# Tuning an antibody Fv against RBM26

The starting design is an antibody Fv that sits mainly on a loop of human RNA-binding protein 26 (RBM26). Nothing here has been measured: the structures and all effects on binding are computed predictions.

Target sequence: TKLELRKVPPELNNISKLNEHFSRFGTLVNLQVAYNGDPEGALIQFATYEEAKKAISSTEAVLNNRFIKVYWHRE

Starting design: VH: QVQLQESGAGLVKPSETLSLTCGVAGGSFSHYYWSWIRQPPGKGLEWIGEIFHSGSTNYNPSLKSRVTISVDTSKSQFSLKLSSVTAADTAVYYCARSPTYSTNDSGWFDYWGQGTLVTVSS VL: DIQMTQSPSILSASVGDRVTITCRASQSILSWLAWYQQKPGKAPTLVIYDASSLESGVPSRFSGTESGTEFTLTISSLQPDDFATYYCQQYDRYPLTFGQGTKLEIK

Predicted starting complex, target first:
């Protein structure tokens, strides 16, 4: 249910911006910016797997930046 | 098979606005990124910016204050306006397409127009 | 911005030679690099994408490799059609940037 973002521009890596984009796919239960000490990283957790799957399968650019990378988070 | 063709005035006076249109034929306009790229004579390539069919744009920060890219999906066209031009803006201007497959997308240019020279001169 | 530095600026070679052109990124770009060929008066054409993937219709004598932030375009046996200027381009992040070019000339 967790997605990890890479290469988020630091000026856009904030709770408000990420919530605006990702809440369209489902209910967010966790959202961390600058994840694991990376100012370009973020962690997004949905309530369900299906919501996370919709988000990672979307062709819509994250924060209008098609080079932001979205991965399944490995625990 | 997609074809791209630039059009517009080839001579622009300093301080005025350079205006070009790229017509897209022979393929889908939706779900691709459409870019403008320029090349001063005898020099390298500079990415100006891009537009998605939704109207969303991304511009090279070096030009952002002077650049507007727009799209007319009903005509399968996109355009470039570059304001306040100087001699440094003299270049061959290309339009180009980037494919898209997923959120982890490609940023190379698989199709290019033939290019059009725009000269900025008094 | 990610700077792409190509070397050499001009390369003189003969038909049949094996040539290499290099491109260095100012920071890690993983494999997000393309190579283009441009002939005088013509638009660039895609040769390689994703550092090593050959574009459809491009002869197999072209190949691309990477090591860290250094990327290499190799032509294993030059043909007359290969004399052109070559550009690398990164697409790891905005703005998209190109190397300054390498002109491959007949010796």
């Amino acid at each position: 249910t967790k997605l990890e973002l890479r290469k988020v521009p630091p000026e856009l890596n904030n709770i408000s911006k990420l919530n605006e984009h990702f809440s369209r796919f489902g209910t967010l239960v966790n959202l961390q910016v600058a994840y694991n000490g990376d100012p370009e990283g973020a962690l997004i957790q949905f309530a369900t797997y299906e919501e996370a799957k919709k988000a990672i399968s979307s062709t819509e650019a994250v924060l209008n930046n098609r080079f932001i990378k979205v991965y399944w988070h490995r625990e | 098979q997609v074809q791209l063709q630039e059009s517009g005035a080839g001579l622009v006076k300093p301080s005025e606005t350079l205006s070009l249109t790229c017509g897209v034929a022979g393929g889908s306009f939706s779900h691709y990124y459409w870019s403008w790229i320029r090349q001063p004579p005898g020099k390298g390539l500079e990415w100006i910016g891009e537009i998605f069919h939704s109207g969303s744009t991304n511009y090279n920060p070096s030009l952002k204050s002077r650049v507007t890219i727009s799209v007319d999906t009903s005509k399968s066209q996109f355009s470039l306006k570059l304001s306040s031009v100087t001699a440094a803006d003299t270049a061959v201007y290309y339009c180009a397409r980037s494919p898209t497959y997923s959120t982890n997308d490609s940023g190379w240019f698989d199709y290019w127009g033939q290019g059009t020279l725009v000269t900025v001169s008094s | 911005d990610i700077q792409m530095t190509q070397s050499p600026s001009i390369l003189s070679a003969s038909v049949g030679d094996r040539v290499t052109i290099t491109c260095r990124a100012s920071q890690s770009i993983l494999s997000w690099l393309a190579w283009y060929q441009q002939k005088p008066g013509k638009a660039p054409t895609l040769v390689i994408y994703d550092a090593s993937s050959l574009e459809s219709g491009v002869p197999s004598r072209f190949s691309g490799t990477e090591s860290g932030t250094e990327f290499t375009l190799t032509i294993s046996s030059l043909q007359p059609d290969d004399f052109a200027t070559y550009y690398c381009q990164q697409y790891d992040r905005y703005p998209l940037t190109f190397g300054q070019g390498t002109k491959l000339e007949i010796k």

Numbering runs sequentially along each chain. Heavy-chain E50 forms a salt bridge with target R66, while heavy-chain Y33 rests against that arginine and S106 makes a backbone hydrogen bond to it. Heavy-chain T57 and N58 hydrogen-bond to target N64.

Light-chain Y91, Y94 and L96 gather around target F67, with Y94 also touching target N65. Light-chain D92 and R93 form salt bridges with target K7 and E40, respectively. Each mutant is made from, and compared with, the best design so far, called the parent sequence.

## 1. Heavy-chain S106Q

As a variant of the parent sequence, heavy-chain S106Q is predicted to bind about equally well. Glutamine keeps the backbone hydrogen bond to target R66, and its longer side chain finds no new partner. Heavy-chain T103 picks up target I56 and S57, while light-chain Y91 loses target F67. The edit is not kept.

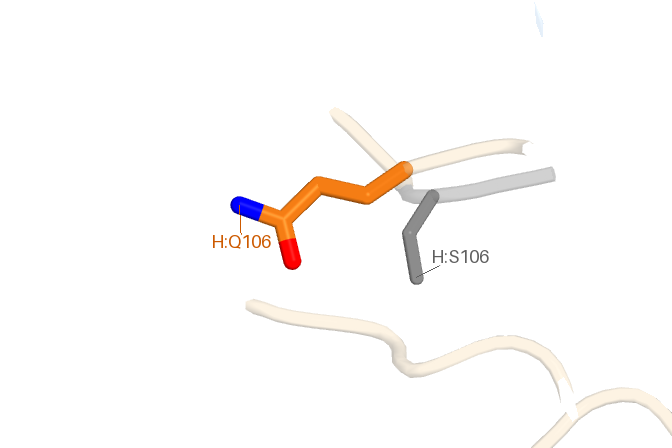
Heavy-chain S106Q, with the old side chain gray and the new one orange; target residues, blue in other close-ups, are too distant to be drawn. Throughout, dashed lines are the polar contacts of just the one model drawn; the text goes by what most predictions agree on, which may be fewer bonds.

## 2. Light-chain L30F

If the binder undergoes light-chain L30F, its complex is expected to form about as readily. Neither leucine nor phenylalanine touches the target steadily. Heavy-chain N104 gains a backbone hydrogen bond to target K69, and heavy-chain D105 a salt bridge with target K7, without evident benefit. The parent sequence stands.

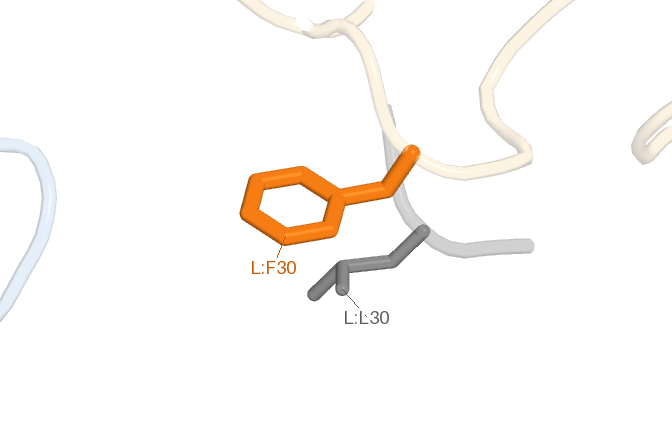
Light-chain L30F, with no target residue near enough to be drawn.

## 3. Light-chain L30D

Light-chain L30D pushes predicted binding upward. Where leucine has no steady partner, aspartate forms a salt bridge with target K7. Light-chain D92 loses its backbone hydrogen bond to that lysine, and the positive light-chain R93 now lies close to it, but the added negative charge apparently outweighs both costs. Since phenylalanine makes little difference here, charge seems to matter more than bulk. This mutant becomes the parent sequence.

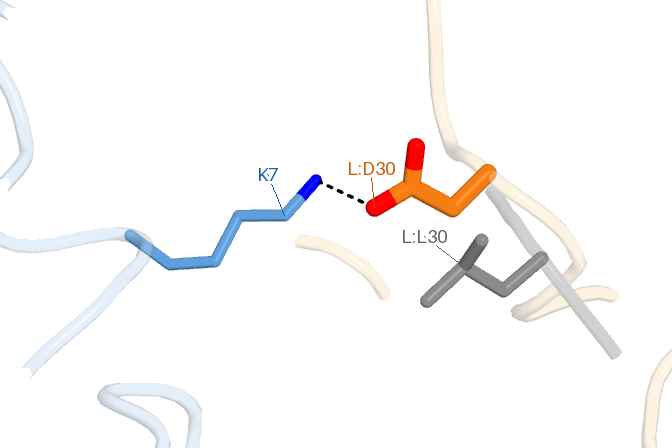
Light-chain L30D beside target K7.

## 4. Light-chain Y94M

Once light-chain Y94M is in the sequence, predicted affinity is far lower. Tyrosine lies against target N65 and F67, but the mutant cannot be placed reliably on the target, so there are no new contacts to compare. A flat ring may give this loop support that flexible methionine cannot. Tyrosine stays.

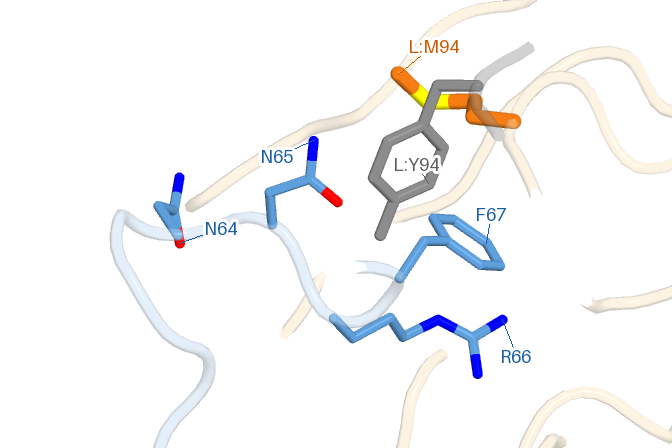
Light-chain Y94M with target N64, N65, R66 and F67.

## 5. Heavy-chain Y33D and T103I

The binder is changed by heavy-chain Y33D and T103I, with essentially no net effect on computed binding. Aspartate preserves the packing against target R66 and adds a salt bridge. Isoleucine settles on target V70, which threonine only grazes. Heavy-chain F52 also gains contact with target A61, N64 and R66, but heavy-chain T57 loses its backbone hydrogen bond to N64. Gains and losses may cancel, though neither edit can be judged alone. Both are set aside.

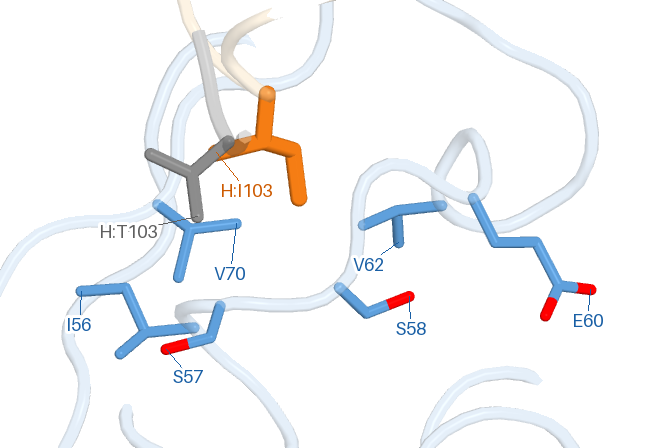
Heavy-chain T103I among target I56, S57, S58, E60, V62 and V70.

## 6. Heavy-chain F52T and S102F

For the mutant with heavy-chain F52T and S102F, modelled affinity falls slightly. Position 52 has no steady contact either way, whereas the new F102 spreads across target S58 through A61, where serine has no lasting hold. Heavy-chain D105 gains packing on target F67 and a salt bridge with target K69, as heavy-chain N104 loses touch with that lysine. These mostly added contacts do not explain the dip, and the pair is dropped.

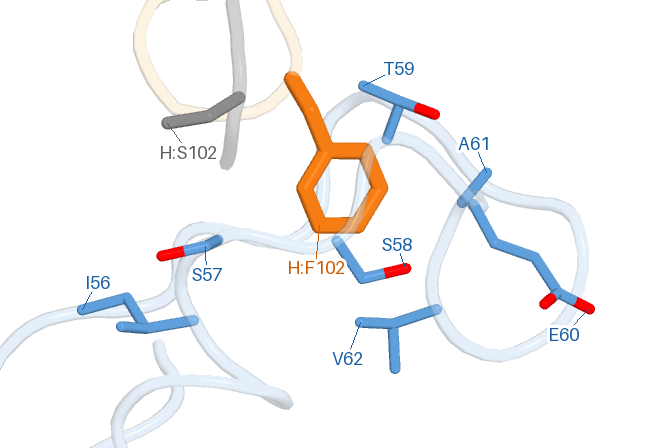
Heavy-chain S102F alongside target I56 through V62.

## 7. Heavy-chain F52H and light-chain D92Q

The mutant carrying heavy-chain F52H and light-chain D92Q is predicted to be a weaker binder than the parent sequence. Histidine, like phenylalanine, makes no steady contact. Glutamine still lies against target K7 and hydrogen-bonds to it, but cannot replace aspartate's salt bridge. Light-chain D30 loses its bridge to K7 too, and light-chain W32 leaves target K69. Lost charge pairing is the likely cause, although the histidine may contribute. Neither edit is kept.

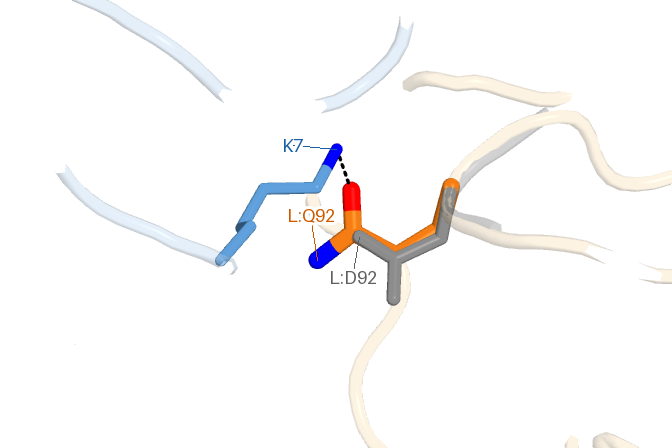
Light-chain D92Q beside target K7.

## 8. Heavy-chain F52Y and T100F

If the binder takes on heavy-chain F52Y and T100F, the complex is predicted to form more readily. Both positions go from having no steady partner to touching the target. Tyrosine hydrogen-bonds to the backbone of target T59, presumably through its added hydroxyl, and F100 lies against target A61 and R66. Heavy-chain H31 also comes to rest on T59. A ring suits alanine's methyl group and arginine's long side chain, but the credit belongs to the pair, and both enter the parent sequence.

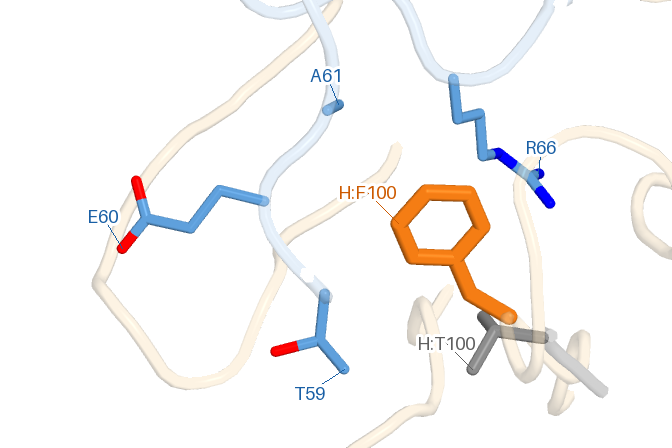
Heavy-chain T100F with target T59, E60, A61 and R66.

## 9. Heavy-chain S98Q

Heavy-chain S98Q pushes computed binding downward. In the current parent sequence, serine hydrogen-bonds to target R66, and glutamine does the same. The only contact lost is the packing of heavy-chain H31 on target T59. The longer side chain may nudge nearby loops to make the same bond, though the contacts do not establish this. Serine stays.

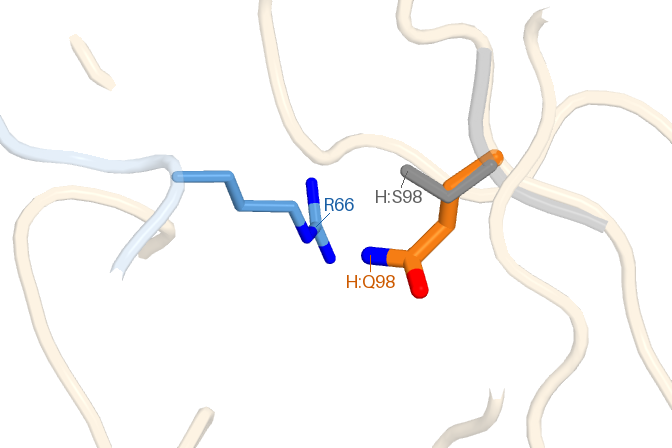
Heavy-chain S98Q beside target R66.

## 10. Heavy-chain T103Y

Once heavy-chain T103Y is in place, predicted affinity is higher. Threonine touches only target V70, whereas tyrosine also reaches target I56, S58, E60, A61 and V62, and hydrogen-bonds to target H21 and the backbone of E60. Heavy-chain P99 gains a backbone hydrogen bond to target R66.

This patch mixes hydrophobic side chains with polar groups, which plausibly suits a large ring tipped with a hydroxyl. Isoleucine, tried earlier in a different background, reaches only V70. The tyrosine is carried forward.

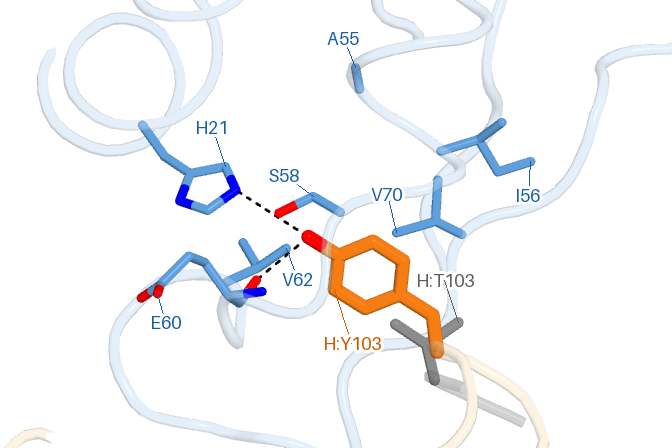
Heavy-chain T103Y among target H21, A55, I56, S58, E60, V62 and V70.

## 11. Heavy-chain N104T and S106T

The binder is changed by heavy-chain N104T and S106T, and what follows is enhanced predicted binding. T104 keeps asparagine's contact with target Y71 but gives up its hydrogen bond to the backbone of target V70. T106 retains serine's hydrogen bond to target R66 and adds packing against R66 and F67, probably through its extra methyl group.

Heavy-chain Y103 gains a backbone hydrogen bond to target K69 and leaves target A61, while heavy-chain P99 loses its bond to R66. A closer fit may explain the gain, but the edits are not tested separately. Both join the parent sequence.

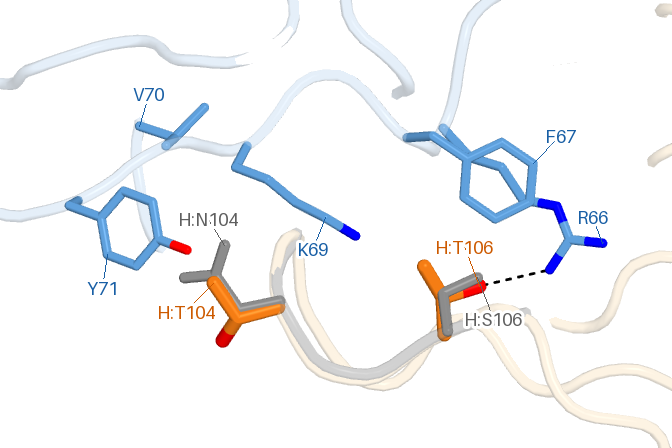
Heavy-chain N104T and S106T with target R66, F67, K69, V70 and Y71.

## 12. Heavy-chain H31N

For the heavy-chain H31N mutant, expected affinity stays roughly level. Asparagine reproduces histidine's hydrogen bond and packing with target T59, so either polar side chain seems adequate. Heavy-chain Y103 regains target A61 to little effect. The parent sequence keeps histidine.

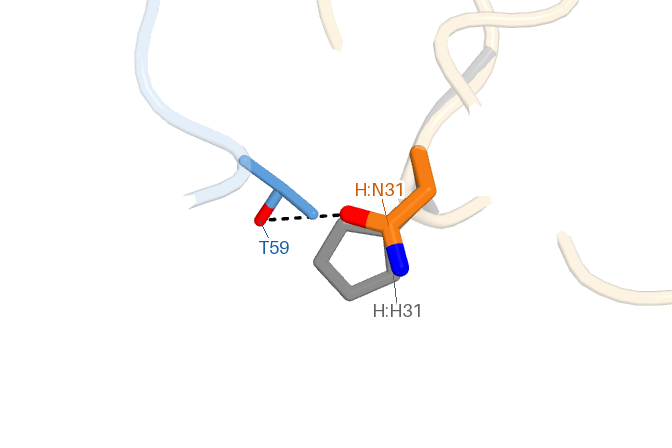
Heavy-chain H31N beside target T59.

## 13. Light-chain Y94H

As a variant of the parent sequence, light-chain Y94H is modelled as a similarly effective binder. Histidine lies against target N65 and F67 as tyrosine does, and heavy-chain Y103 again picks up target A61. Set beside the methionine result, this suggests that a flat ring matters here more than the hydroxyl. The edit is not adopted.

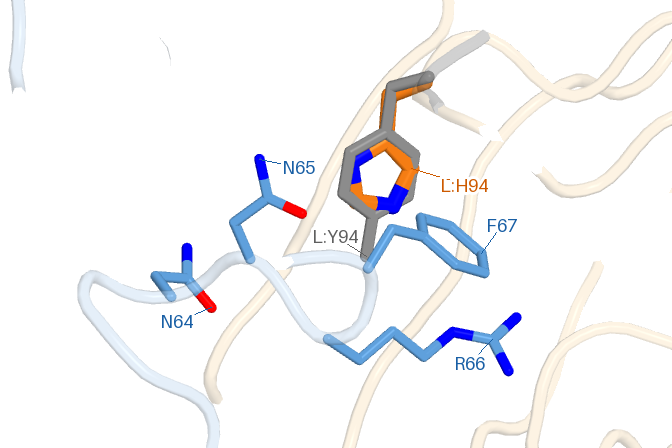
Light-chain Y94H with target N64, N65, R66 and F67.

## 14. Heavy-chain F100Y

If the binder undergoes heavy-chain F100Y, the complex is expected to form less readily. The ring still touches target T59, A61 and R66 but loses E60. Heavy-chain Y103 trades its backbone hydrogen bond to target K69 for a hydrogen bond to target H21, and heavy-chain T104 gains contact with K69. The new hydroxyl finds no hydrogen-bond partner on the target, so it may displace the ring or be costly to bury. Phenylalanine stays.

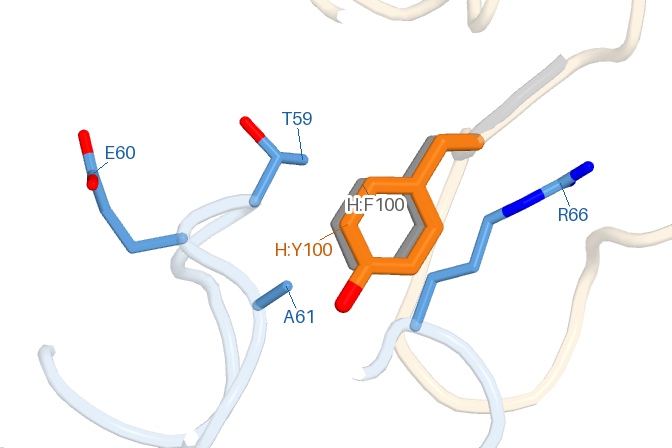
Heavy-chain F100Y with target T59, E60, A61 and R66.

## The final design

The best design is mutant 11, which carries light-chain L30D and heavy-chain F52Y, T100F, T103Y, N104T and S106T. It is predicted to bind far better than the starting design, and its interface is modelled with confidence.

Final sequence: VH: QVQLQESGAGLVKPSETLSLTCGVAGGSFSHYYWSWIRQPPGKGLEWIGEIYHSGSTNYNPSLKSRVTISVDTSKSQFSLKLSSVTAADTAVYYCARSPFYSYTDTGWFDYWGQGTLVTVSS VL: DIQMTQSPSILSASVGDRVTITCRASQSIDSWLAWYQQKPGKAPTLVIYDASSLESGVPSRFSGTESGTEFTLTISSLQPDDFATYYCQQYDRYPLTFGQGTKLEIK

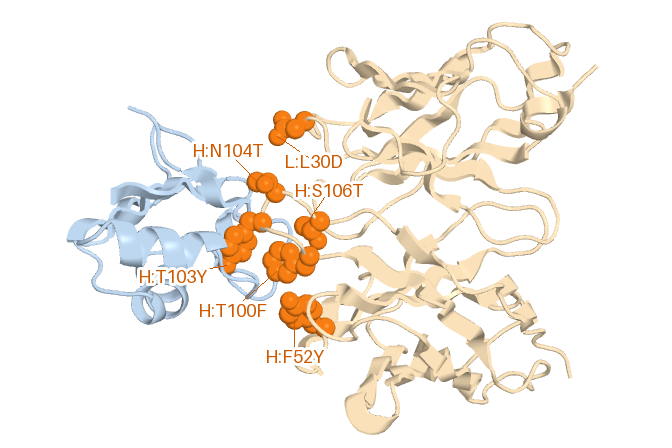
The whole final complex, with the target pale blue, the binder pale orange and side chains that differ from the start as orange spheres.

## What RBM26 wants from a binder

The predictions favor an interface centered on target R66 and F67. Heavy-chain E50 supplies the arginine's countercharge, Y33 and F100 lay rings against it, and the small hydroxyl-bearing S98 and T106 hydrogen-bond to it. Light-chain Y91, Y94 and L96 surround the target phenylalanine, with tyrosine or histidine serving at 94. Heavy-chain T57 and N58 hold the nearby target N64.

Beyond that center, they favor tyrosine at heavy-chain 103 to span target I56, V62 and V70, and acidic residues at light-chain 30 and 92 for target K7. Heavy-chain Y52 offers a hydrogen bond to target T59 and heavy-chain T104 rests on target Y71, though each is tested only as part of a pair.

The single edits to avoid, on these predictions, are methionine at light-chain 94, glutamine at heavy-chain 98 and tyrosine at heavy-chain 100. Removing the charge at light-chain 92 is also suspect. Added contact alone does not ensure better predicted binding; side chains appear to do best when their size and polarity match the patch they face.